Redesigning a minibinder against Cohnella GrpE

The surface this binder covers on GrpE, a nucleotide exchange factor from an unclassified Cohnella, takes in a stretch of helix, several strands and their neighbouring loops. It mixes hydrophobic side chains with many lysines and arginines. The binder is a helical protein of 74 residues.

Target sequence: MTETTNDYPQFRNDFLAALAERLANEHDLSAFADNLVAAYVKPPSERYDDDFFFDIIKPAVISLIRFKDDTAKELRYLQAFVAEKNCSSEGTAYAEEILEGVLQSMDDILASYDVQPYRCENNRFDARRQHVVKKLVTDNPEQVKTVAASLSDGYERRGMVVSKERVVAYSANSPMKEEA

Starting binder: MSERERRLLERIAEAQGISVEELEEEIDTALEFAEDYDPEEAERIGDSLSDDELVDFYLYGDPDAVVRYLRARR

In silico complex, binder last:
């Protein structure tokens, strides 16, 4: 009755049965799985994967970066308190270990999304990777549009910026004729 | 200025411990160094996010995306 028409439930059952038989007889299941993925699952294009990350995952990653920064501040506060009060103990050491473990877990989660920190290693300004929070006026034309200080890490995924590095940059005291 | 823009500016300024006037100067500075952008895309992205998300993006994400959104609406 159903075998002679384009009956999706029957076709699906026949397909699943054929697939199960192949898996049972395949000697190299890794190669078979790779071929199946290539044939039936469109590999994520870099553009498609980036659209999904940008629209769906990136806001959660930003929240995680915020949480990491807040937790790191609590660790620094604890360490400063312990040093200032000279109150090192098993309790304060345990608290530091917990916070360090949480920070490591956050780094691991970020890394699982291929998110890595970056910070400039020279004074060259790159508008795609750096956000200028404040400018300093300079009379030295060689400094114009260069980084004076780095205030925070940037974060990137597969070469794409997720969170820009915050910097201070030099600006001309008067309009420069040449745009950098 | 829209009511949303004013709320965002006030929240971001408070979070940074500066006045709204100082924040507007920061935004203008950021525009001086920012790349060119598509205003329609900037508006679409900003409209798709909550106020909380936009504040977090400014503080911890890509502040220039929020800067572009705020200036695209003017």
């Amino acid at each position: 009755m159903t075998e002679t028409t384009n009956d999706y439930p029957q076709f699906r059952n026949d397909f699943l049965a054929a697939l199960a038989e192949r898996l049972a007889n395949e000697h190299d299941l890794s190669a078979f799985a790779d071929n199946l993925v290539a044939a039936y699952v469109k590999p994520p294009s870099e553009r498609y994967d980036d659209d999904f990350f940008f629209d769906i995952i990136k806001p959660a990653v930003i929240s995680l970066i915020r949480f990491k920064d807040d937790t790191a501040k609590e660790l620094r506060y604890l360490q400063a308190f312990v040093a200032e009060k000279n109150c090192s103990s098993e309790g304060t050491a345990y608290a530091e270990e917990i916070l360090e473990g949480v920070l490591q877990s956050m780094d691991d989660i970020l890394a699982s999304y291929d998110v890595q920190p970056y910070r400039c290693e020279n004074n060259r300004f790159d508008a795609r990777r750096q956000h200028v929070v404040k400018k300093l006026v300079t009379d030295n034309p060689e400094q114009v549009k260069t980084v004076a200080a780095s205030l925070s890490d940037g974060y990137e995924r597969r070469g794409m910026v997720v969170s820009k590095e915050r910097v201070v940059a030099y600006s001309a005291n008067s309009p420069m004729k040449e745009e950098a | 200025m829209s009511e949303r823009e004013r709320r965002l500016l006030e929240r971001i300024a408070e979070a940074q411990g500066i006045s709204v006037e100082e924040l507007e100067e920061e935004i203008d500075t950021a525009l001086e160094f920012a790349e060119d952008y598509d205003p329609e895309e900037a508006e679409r992205i900003g409209d798709s996010l909550s106020d909380d998300e936009l504040v977090d993006f400014y503080l911890y994400g890509d502040p220039d995306a929020v800067v572009r959104y705020l200036r695209a609406r003017r």

All structures and outcomes here are predictions from computation, and none has been checked by experiment. Each variant is built on the best design so far and compared with it. Replacements are always in the binder, and residues belonging to GrpE are marked as the target's.

1. Is the E35D+P63R variant predicted to bind more tightly than the starting design? E35, in a loop, rests against target A127 and R128, while P63, in helix 5, lies against target H131 and R166. Result: No, less tightly, so the starting design stays. D35 only grazes its partners. R63 hydrogen-bonds to target H131, but binder G61 and D62 lose interactions with target K164. A bulky, positive arginine may unsettle the neighbouring loop on this basic surface.

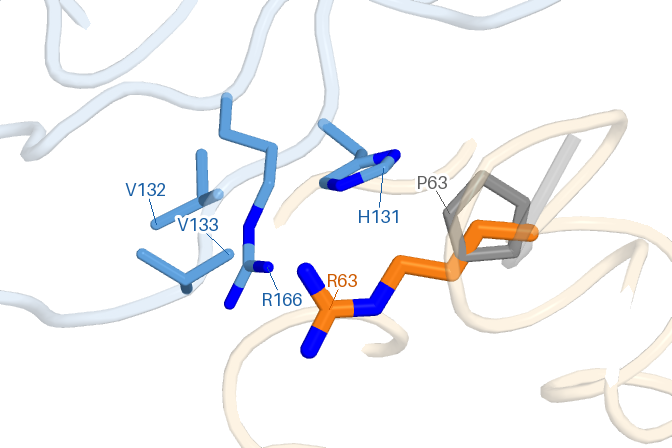
P63R near target H131, V132, V133 and R166, with the old binder overlaid on the new pose, the old side chain gray, the new one orange and target residues blue. Dashes in these pictures mark polar contacts in a single prediction; the text goes by what most predictions agree on, which may be fewer bonds.

2. Would A34Q+L54V be likely to compromise the binder's hold? Neither A34, in a loop, nor L54, in helix 4, makes lasting contact with the target. Result: Unlikely; the hold is predicted to tighten, and both replacements are carried forward. The new residues also stay clear of the target, so the contacts do not explain the gain.

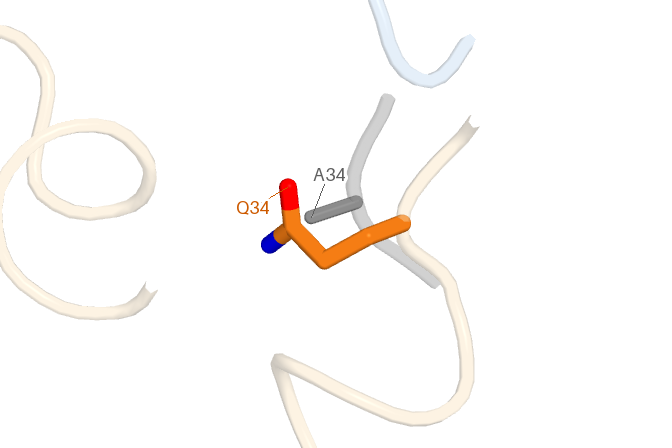
A34Q, with no target residue near enough to draw.

3. Does E26S+E32D+D62Q push the predicted affinity up or down? In helix 2, E26 brushes target V133, and E32 forms a salt bridge with target K135 and a hydrogen bond to target S171. Loop residue D62 forms a salt bridge with target K164. Result: Down, a long way, and the variant is dropped. The model cannot place it reliably on the target. Shortening one lysine's acidic partner while neutralizing another's is a plausible cause.

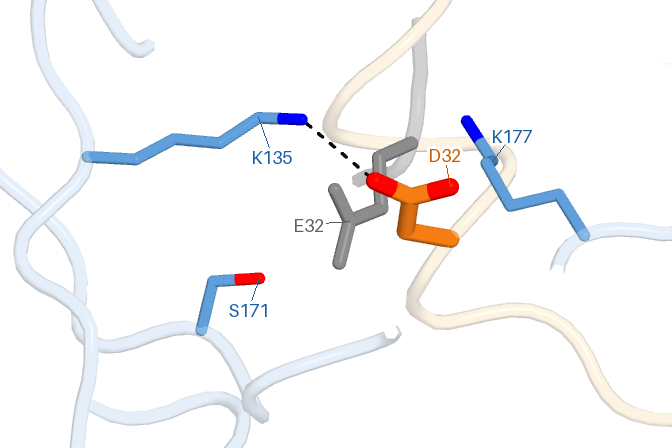
E32D beside target K135, S171 and K177.

4. True or false: I12L+V67T leaves predicted binding about the same? I12, in helix 1, has no regular target partner, and V67, in helix 5, just reaches target H131. Result: False; the variant is predicted to bind better and becomes the best design so far. L12 and T67 touch the target no more than their predecessors did. Elsewhere, binder D56 gains a hydrogen bond to target S63, binder F57 meets target P59, and binder D62 makes a backbone hydrogen bond with target V162. Other contacts fade, including the bond from binder D64 to target H131. The benefit may come from a subtle reseating.

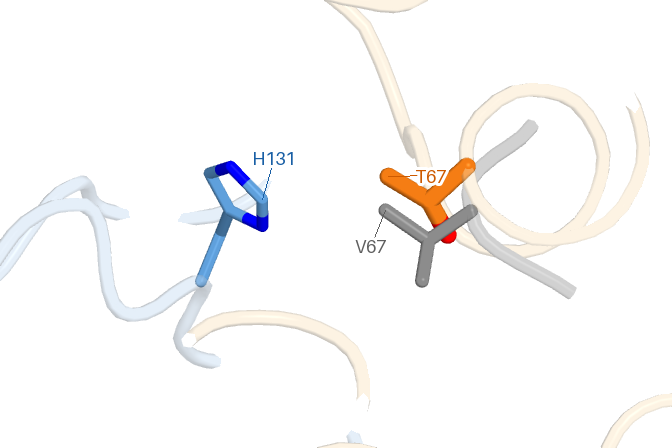
V67T beside target H131.

5. Which bin suits E35D+E53R+P63G: stronger binder, weaker binder or no change? E35 now forms a salt bridge with target R128. E53, in helix 4, leans on target P59, and P63 on target H131 and K164. Result: No change is predicted, and the best design so far stays. D35 keeps the salt bridge, R53 keeps the contact with target P59, and G63 loses touch. Binder Y60 gains contacts with target I65 and D69, and binder D62 a salt bridge with target K58, which may offset the losses. The proline appears dispensable in this combination.

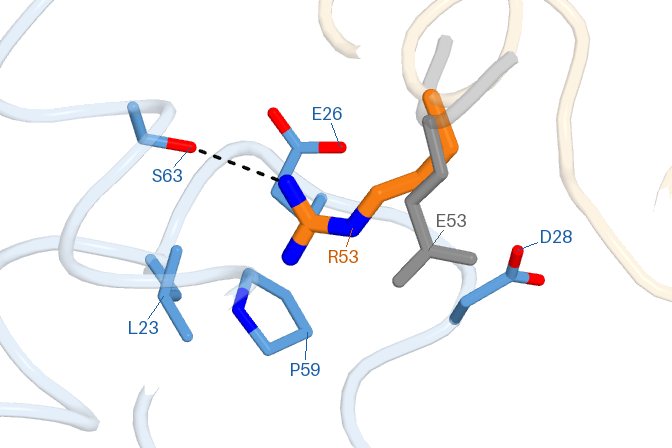
E53R among target L23, E26, D28, P59 and S63.

6. Where does F33W+D62V+P63Y land relative to the best design so far? F33, in helix 2, nestles among target F125, V132, K135, K145, A169 and S171. D62 holds target V162 by the backbone and K164 by a salt bridge, and P63 meets target H131 and K164. Result: Far below it in predicted binding, so it is discarded. W33 loses target K135 and S171, V62 trades its partners for target I62, and Y63 finds none. Binder Y60 and G61 also lose backbone bonds to target S163 and K164. A disturbed loop and an oversized ring could both contribute.

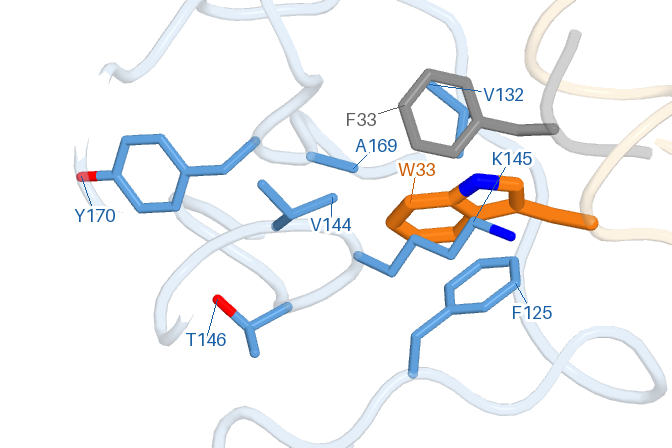
F33W among target F125, V132, V144, K145, T146, A169 and Y170.

7. Is T29S+E32D+D56E predicted to bind more tightly than the best design so far? T29, in helix 2, rests on target K135, and E32 bonds to target K135 and S171. D56, in helix 4, has a hydrogen bond to target S63 and a salt bridge with target R66. Result: No, much less tightly, and it is set aside. The binder shifts position. S29 and D32 still engage target K135, but E56 loses its partners and binder F57 leaves the target helix. Every charge is conserved, which suggests that side-chain length matters too.

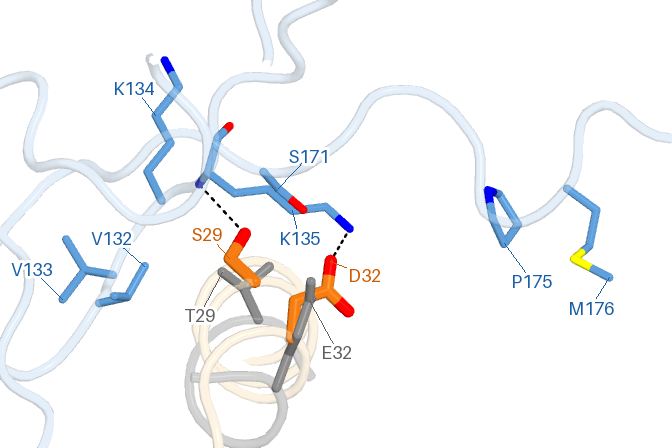
E32D and T29S near target V132, V133, K134, K135, S171, P175 and M176.

8. Would Q34A+E35D+F57A be likely to compromise the hold? Q34 skims target A127, E35 pairs with target R128, and F57, in helix 4, covers target P59 and I62. Result: Yes, the predicted hold is much weaker, so none of these is kept. The binder moves, A34 and A57 make no lasting contact, and D35 only brushes target A127. Binder D56 loses its salt bridge with target R66. The shift may account for the damage, but Q34A also undoes part of an earlier gain, so F57A cannot be singled out.

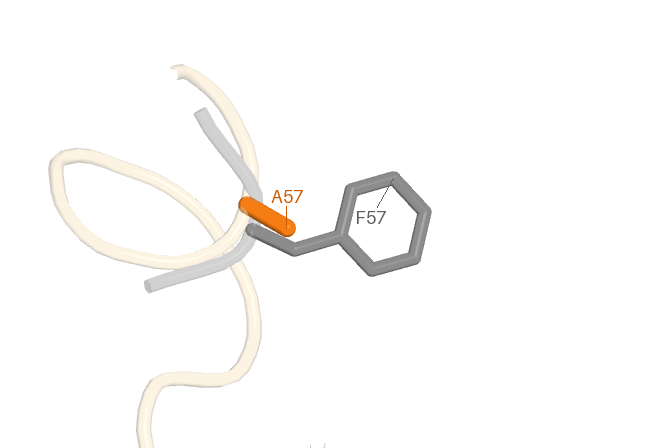
F57A with the old binder overlaid on the new pose and no target residue near enough to draw.

9. Which way does E32R+D56V+G61N move the predicted affinity? E32 and D56 pair with target K135 and R66 respectively, and loop residue G61 makes a backbone hydrogen bond with target K164. Result: Sharply down, and the variant is dropped. No dependable binding arrangement emerges. Arginine would face a like charge, valine cannot form a salt bridge, and asparagine may crowd the loop.

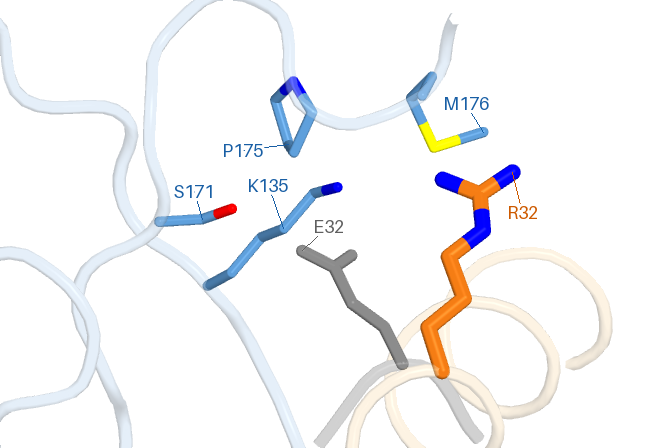
E32R near target K135, S171, P175 and M176, with the variant overlaid on the earlier design's pose.

10. True or false: Y60L+G61L is predicted to bind about as well as the best design so far? Y60, in helix 4, lies against target R66 and D69, and its backbone bonds to target S163. The backbone of G61 pairs with that of target K164. Result: False; predicted binding is far worse, and nothing is carried forward. L60 only grazes target I62 and S63, L61 meets target P59, and both backbone bonds disappear. Glycine allows tight turns and close approaches, which leucine probably hinders here.

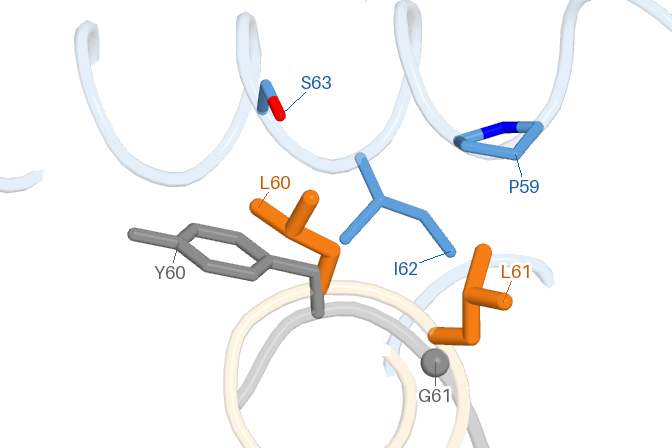
Y60L and G61L near target P59, I62 and S63, with the old binder overlaid on the new pose.

11. Is A30F+E32N a stronger binder, a weaker binder or no change? A30, in helix 2, lightly touches target H131 and V132, while E32 bonds to target K135 and S171. Result: A much weaker binder in the prediction, so it is not kept. Its placement on the target is uncertain. Asparagine lacks the charge and reach of glutamate, and phenylalanine may not fit where alanine does.

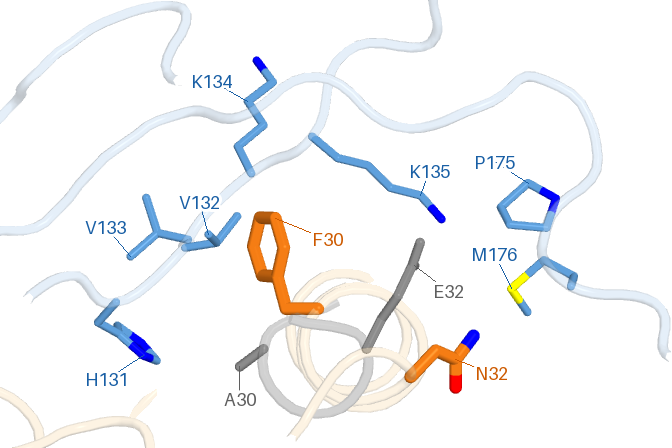
E32N and A30F near target H131, V132, V133, K134, K135, P175 and M176, with the variant overlaid on the earlier design's pose.

12. Does F57W+Y60V land above, below or level with the best design so far? F57 contacts target P59 and I62, and Y60 contacts target R66, D69 and S163. Result: Below it in predicted binding, so it is passed over. W57 finds no partner. V60 sits against target I62, I65 and R66 but lacks the backbone bond to target S163, and binder D62 loses its bond to target V162. Hydrophobic contact seems a poor substitute for these bonds.

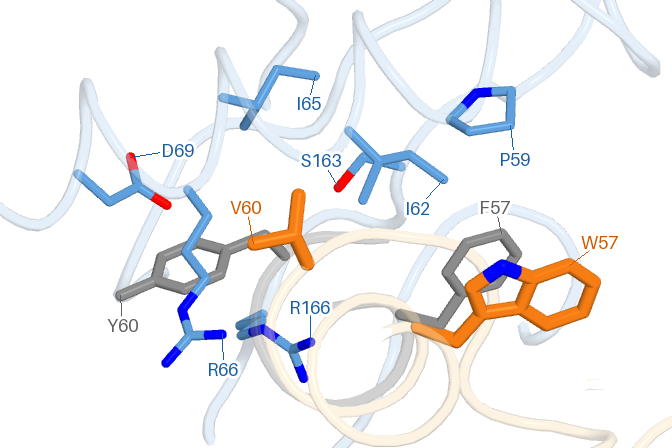
Y60V and F57W near target P59, I62, I65, R66, D69, S163 and R166.

13. Is F33I+G61L predicted to bind more tightly than the best design so far? F33 occupies the pocket around target F125, V132 and A169, and G61 bonds to the backbone of target K164. Result: No, far less tightly, and it is dropped. The model finds no convincing way to seat it. Branched isoleucine may fill the pocket poorly compared with a flat ring, though G61L also appeared in variant 10 and could explain the loss itself.

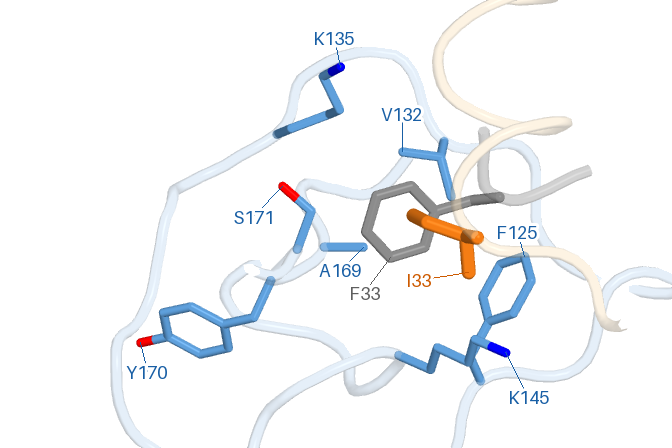
F33I among target F125, V132, K135, K145, A169, Y170 and S171.

14. Would E35D+F57V be likely to compromise the hold? E35 has its salt bridge with target R128, and F57 sits against target P59 and I62. Result: Yes, the predicted hold weakens, and the best design so far stays. Both new residues lose touch with the target, and the bonds from binder D56 to target S63 and binder D62 to target V162 go too. E35D was tolerated in variant 5, which hints at valine as the cause without isolating it.

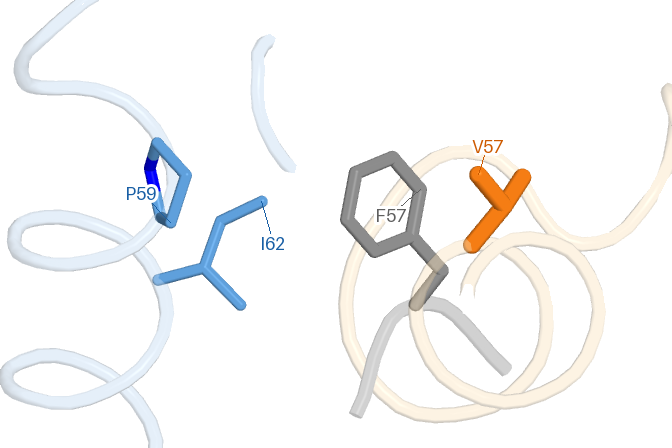
F57V beside target P59 and I62.

15. Does Y60W+D62E raise or lower the predicted affinity? Y60 meets target R66, D69 and S163, while D62 engages target V162 and K164. Result: It lowers it greatly, and the variant is discarded. W60 touches only target I62, and E62 has no lasting partner. The salt bridges from binder E35 to target R128 and binder D56 to target R66 also break. Both replacements preserve chemical character while adding size, suggesting a snug fit here.

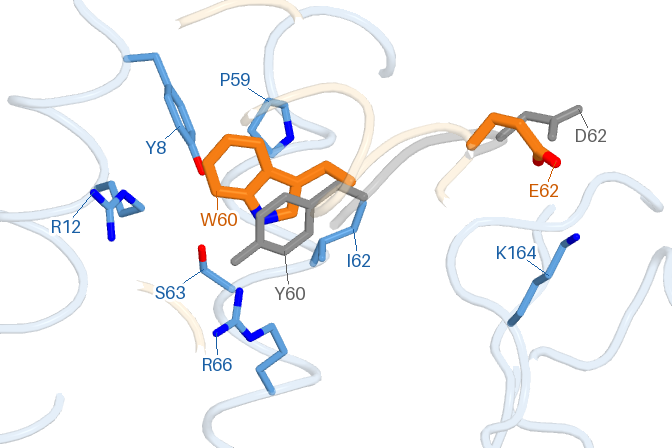
Y60W and D62E near target Y8, R12, P59, I62, S63, R66 and K164, with the old binder overlaid on the new pose.

16. True or false: E32F+F57Y leaves predicted binding about the same? E32 bonds to target K135 and S171, and F57 contacts target P59 and I62. Result: False; the variant is predicted to bind far worse and is set aside. F32 merely skims target K145 and S171, and Y57 makes no regular contact. Phenylalanine can supply neither of glutamate's polar bonds, a likely cost given that every variant altering E32 has fared badly.

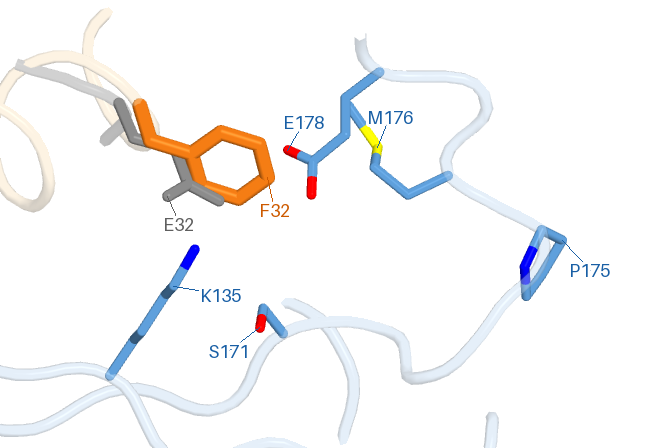
E32F near target K135, S171, P175, M176 and E178.

17. Which bin suits I27V+G46V+F57K: stronger binder, weaker binder or no change? I27, in helix 2, and G46, in helix 3, have no regular target partners, while F57 lies on target P59 and I62. Result: A stronger binder in the prediction, and all three replacements are carried forward. The valines stay clear of the target, and K57 just reaches target R166. Binder E35 swaps its salt bridge with target R128 for contact with target A127, and binder D56 loses its bond to target S63. The contacts do not explain the gain. The valines might improve the binder's own packing, but no replacement can be credited alone.

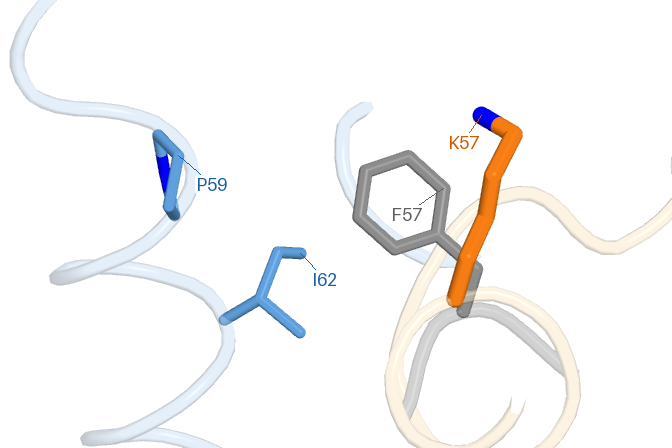
F57K beside target P59 and I62.

18. Where does E26K+D64R land relative to the best design so far? E26 rests against target V133, and D64, in helix 5, forms a salt bridge with target K164. Result: Far below it in predicted binding, so it is not kept. The modelled complex is too uncertain to read contacts from. Both replacements turn negative charges positive near a lysine-rich surface, making repulsion a likely reason.

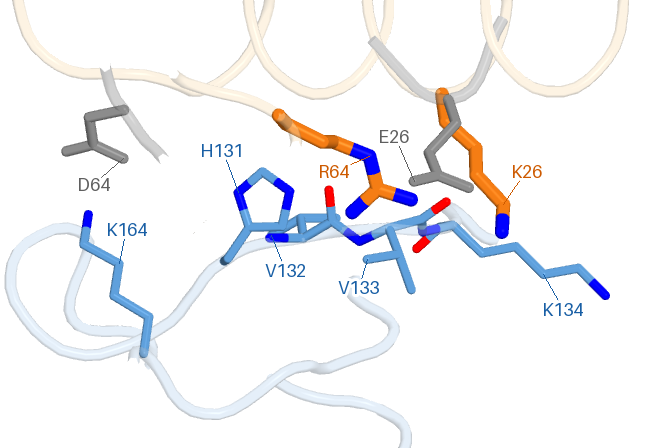
D64R and E26K near target H131, V132, V133, K134 and K164, with the variant overlaid on the earlier design's pose.

The best design overall is variant 17, which differs from the start by I12L+I27V+A34Q+G46V+L54V+F57K+V67T. It is predicted to bind far better than the starting design, and its interface is modelled with confidence.

Final binder: MSERERRLLERLAEAQGISVEELEEEVDTALEFQEDYDPEEAERIVDSLSDDEVVDKYLYGDPDAVTRYLRARR

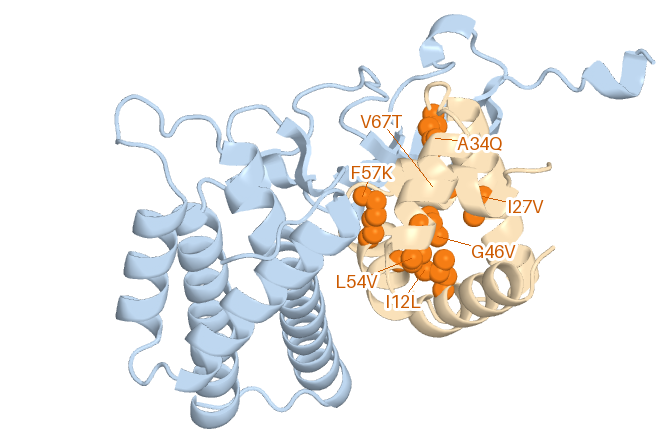
The whole final complex, with the target pale blue, the binder pale orange and the side chains that differ from the start shown as orange spheres.

What does this target want from a binder? Replacements were always tested in groups, so preferences at single positions are inferences. On helix 2, the predictions favor phenylalanine at position 33, in the pocket around target F125, V132 and A169, and glutamate at 32 to reach target K135 and S171. Binder E26 and T29 support these along target V133 to K135.

Around the end of helix 4, they favor aspartate at 56 for target R66, tyrosine at 60 against target I65, R66 and D69, glycine at 61, and aspartates at 62 and 64 beside target K164. The backbone of binder residues 58 to 62 hydrogen-bonds to target V162, S163, K164 and R166, so preserving its shape looks important.

The predictions argue against reversing or removing these acidic charges, resizing the side chains at 32, 33, 56, 60 and 62, or adding bulk at 61 and 63. Position 57 need not be aromatic, although only lysine appeared in an improved variant. The gains came mostly with replacements at positions that had little or no target contact, so the predictions favor keeping the central contacts intact and exploring the structure around them.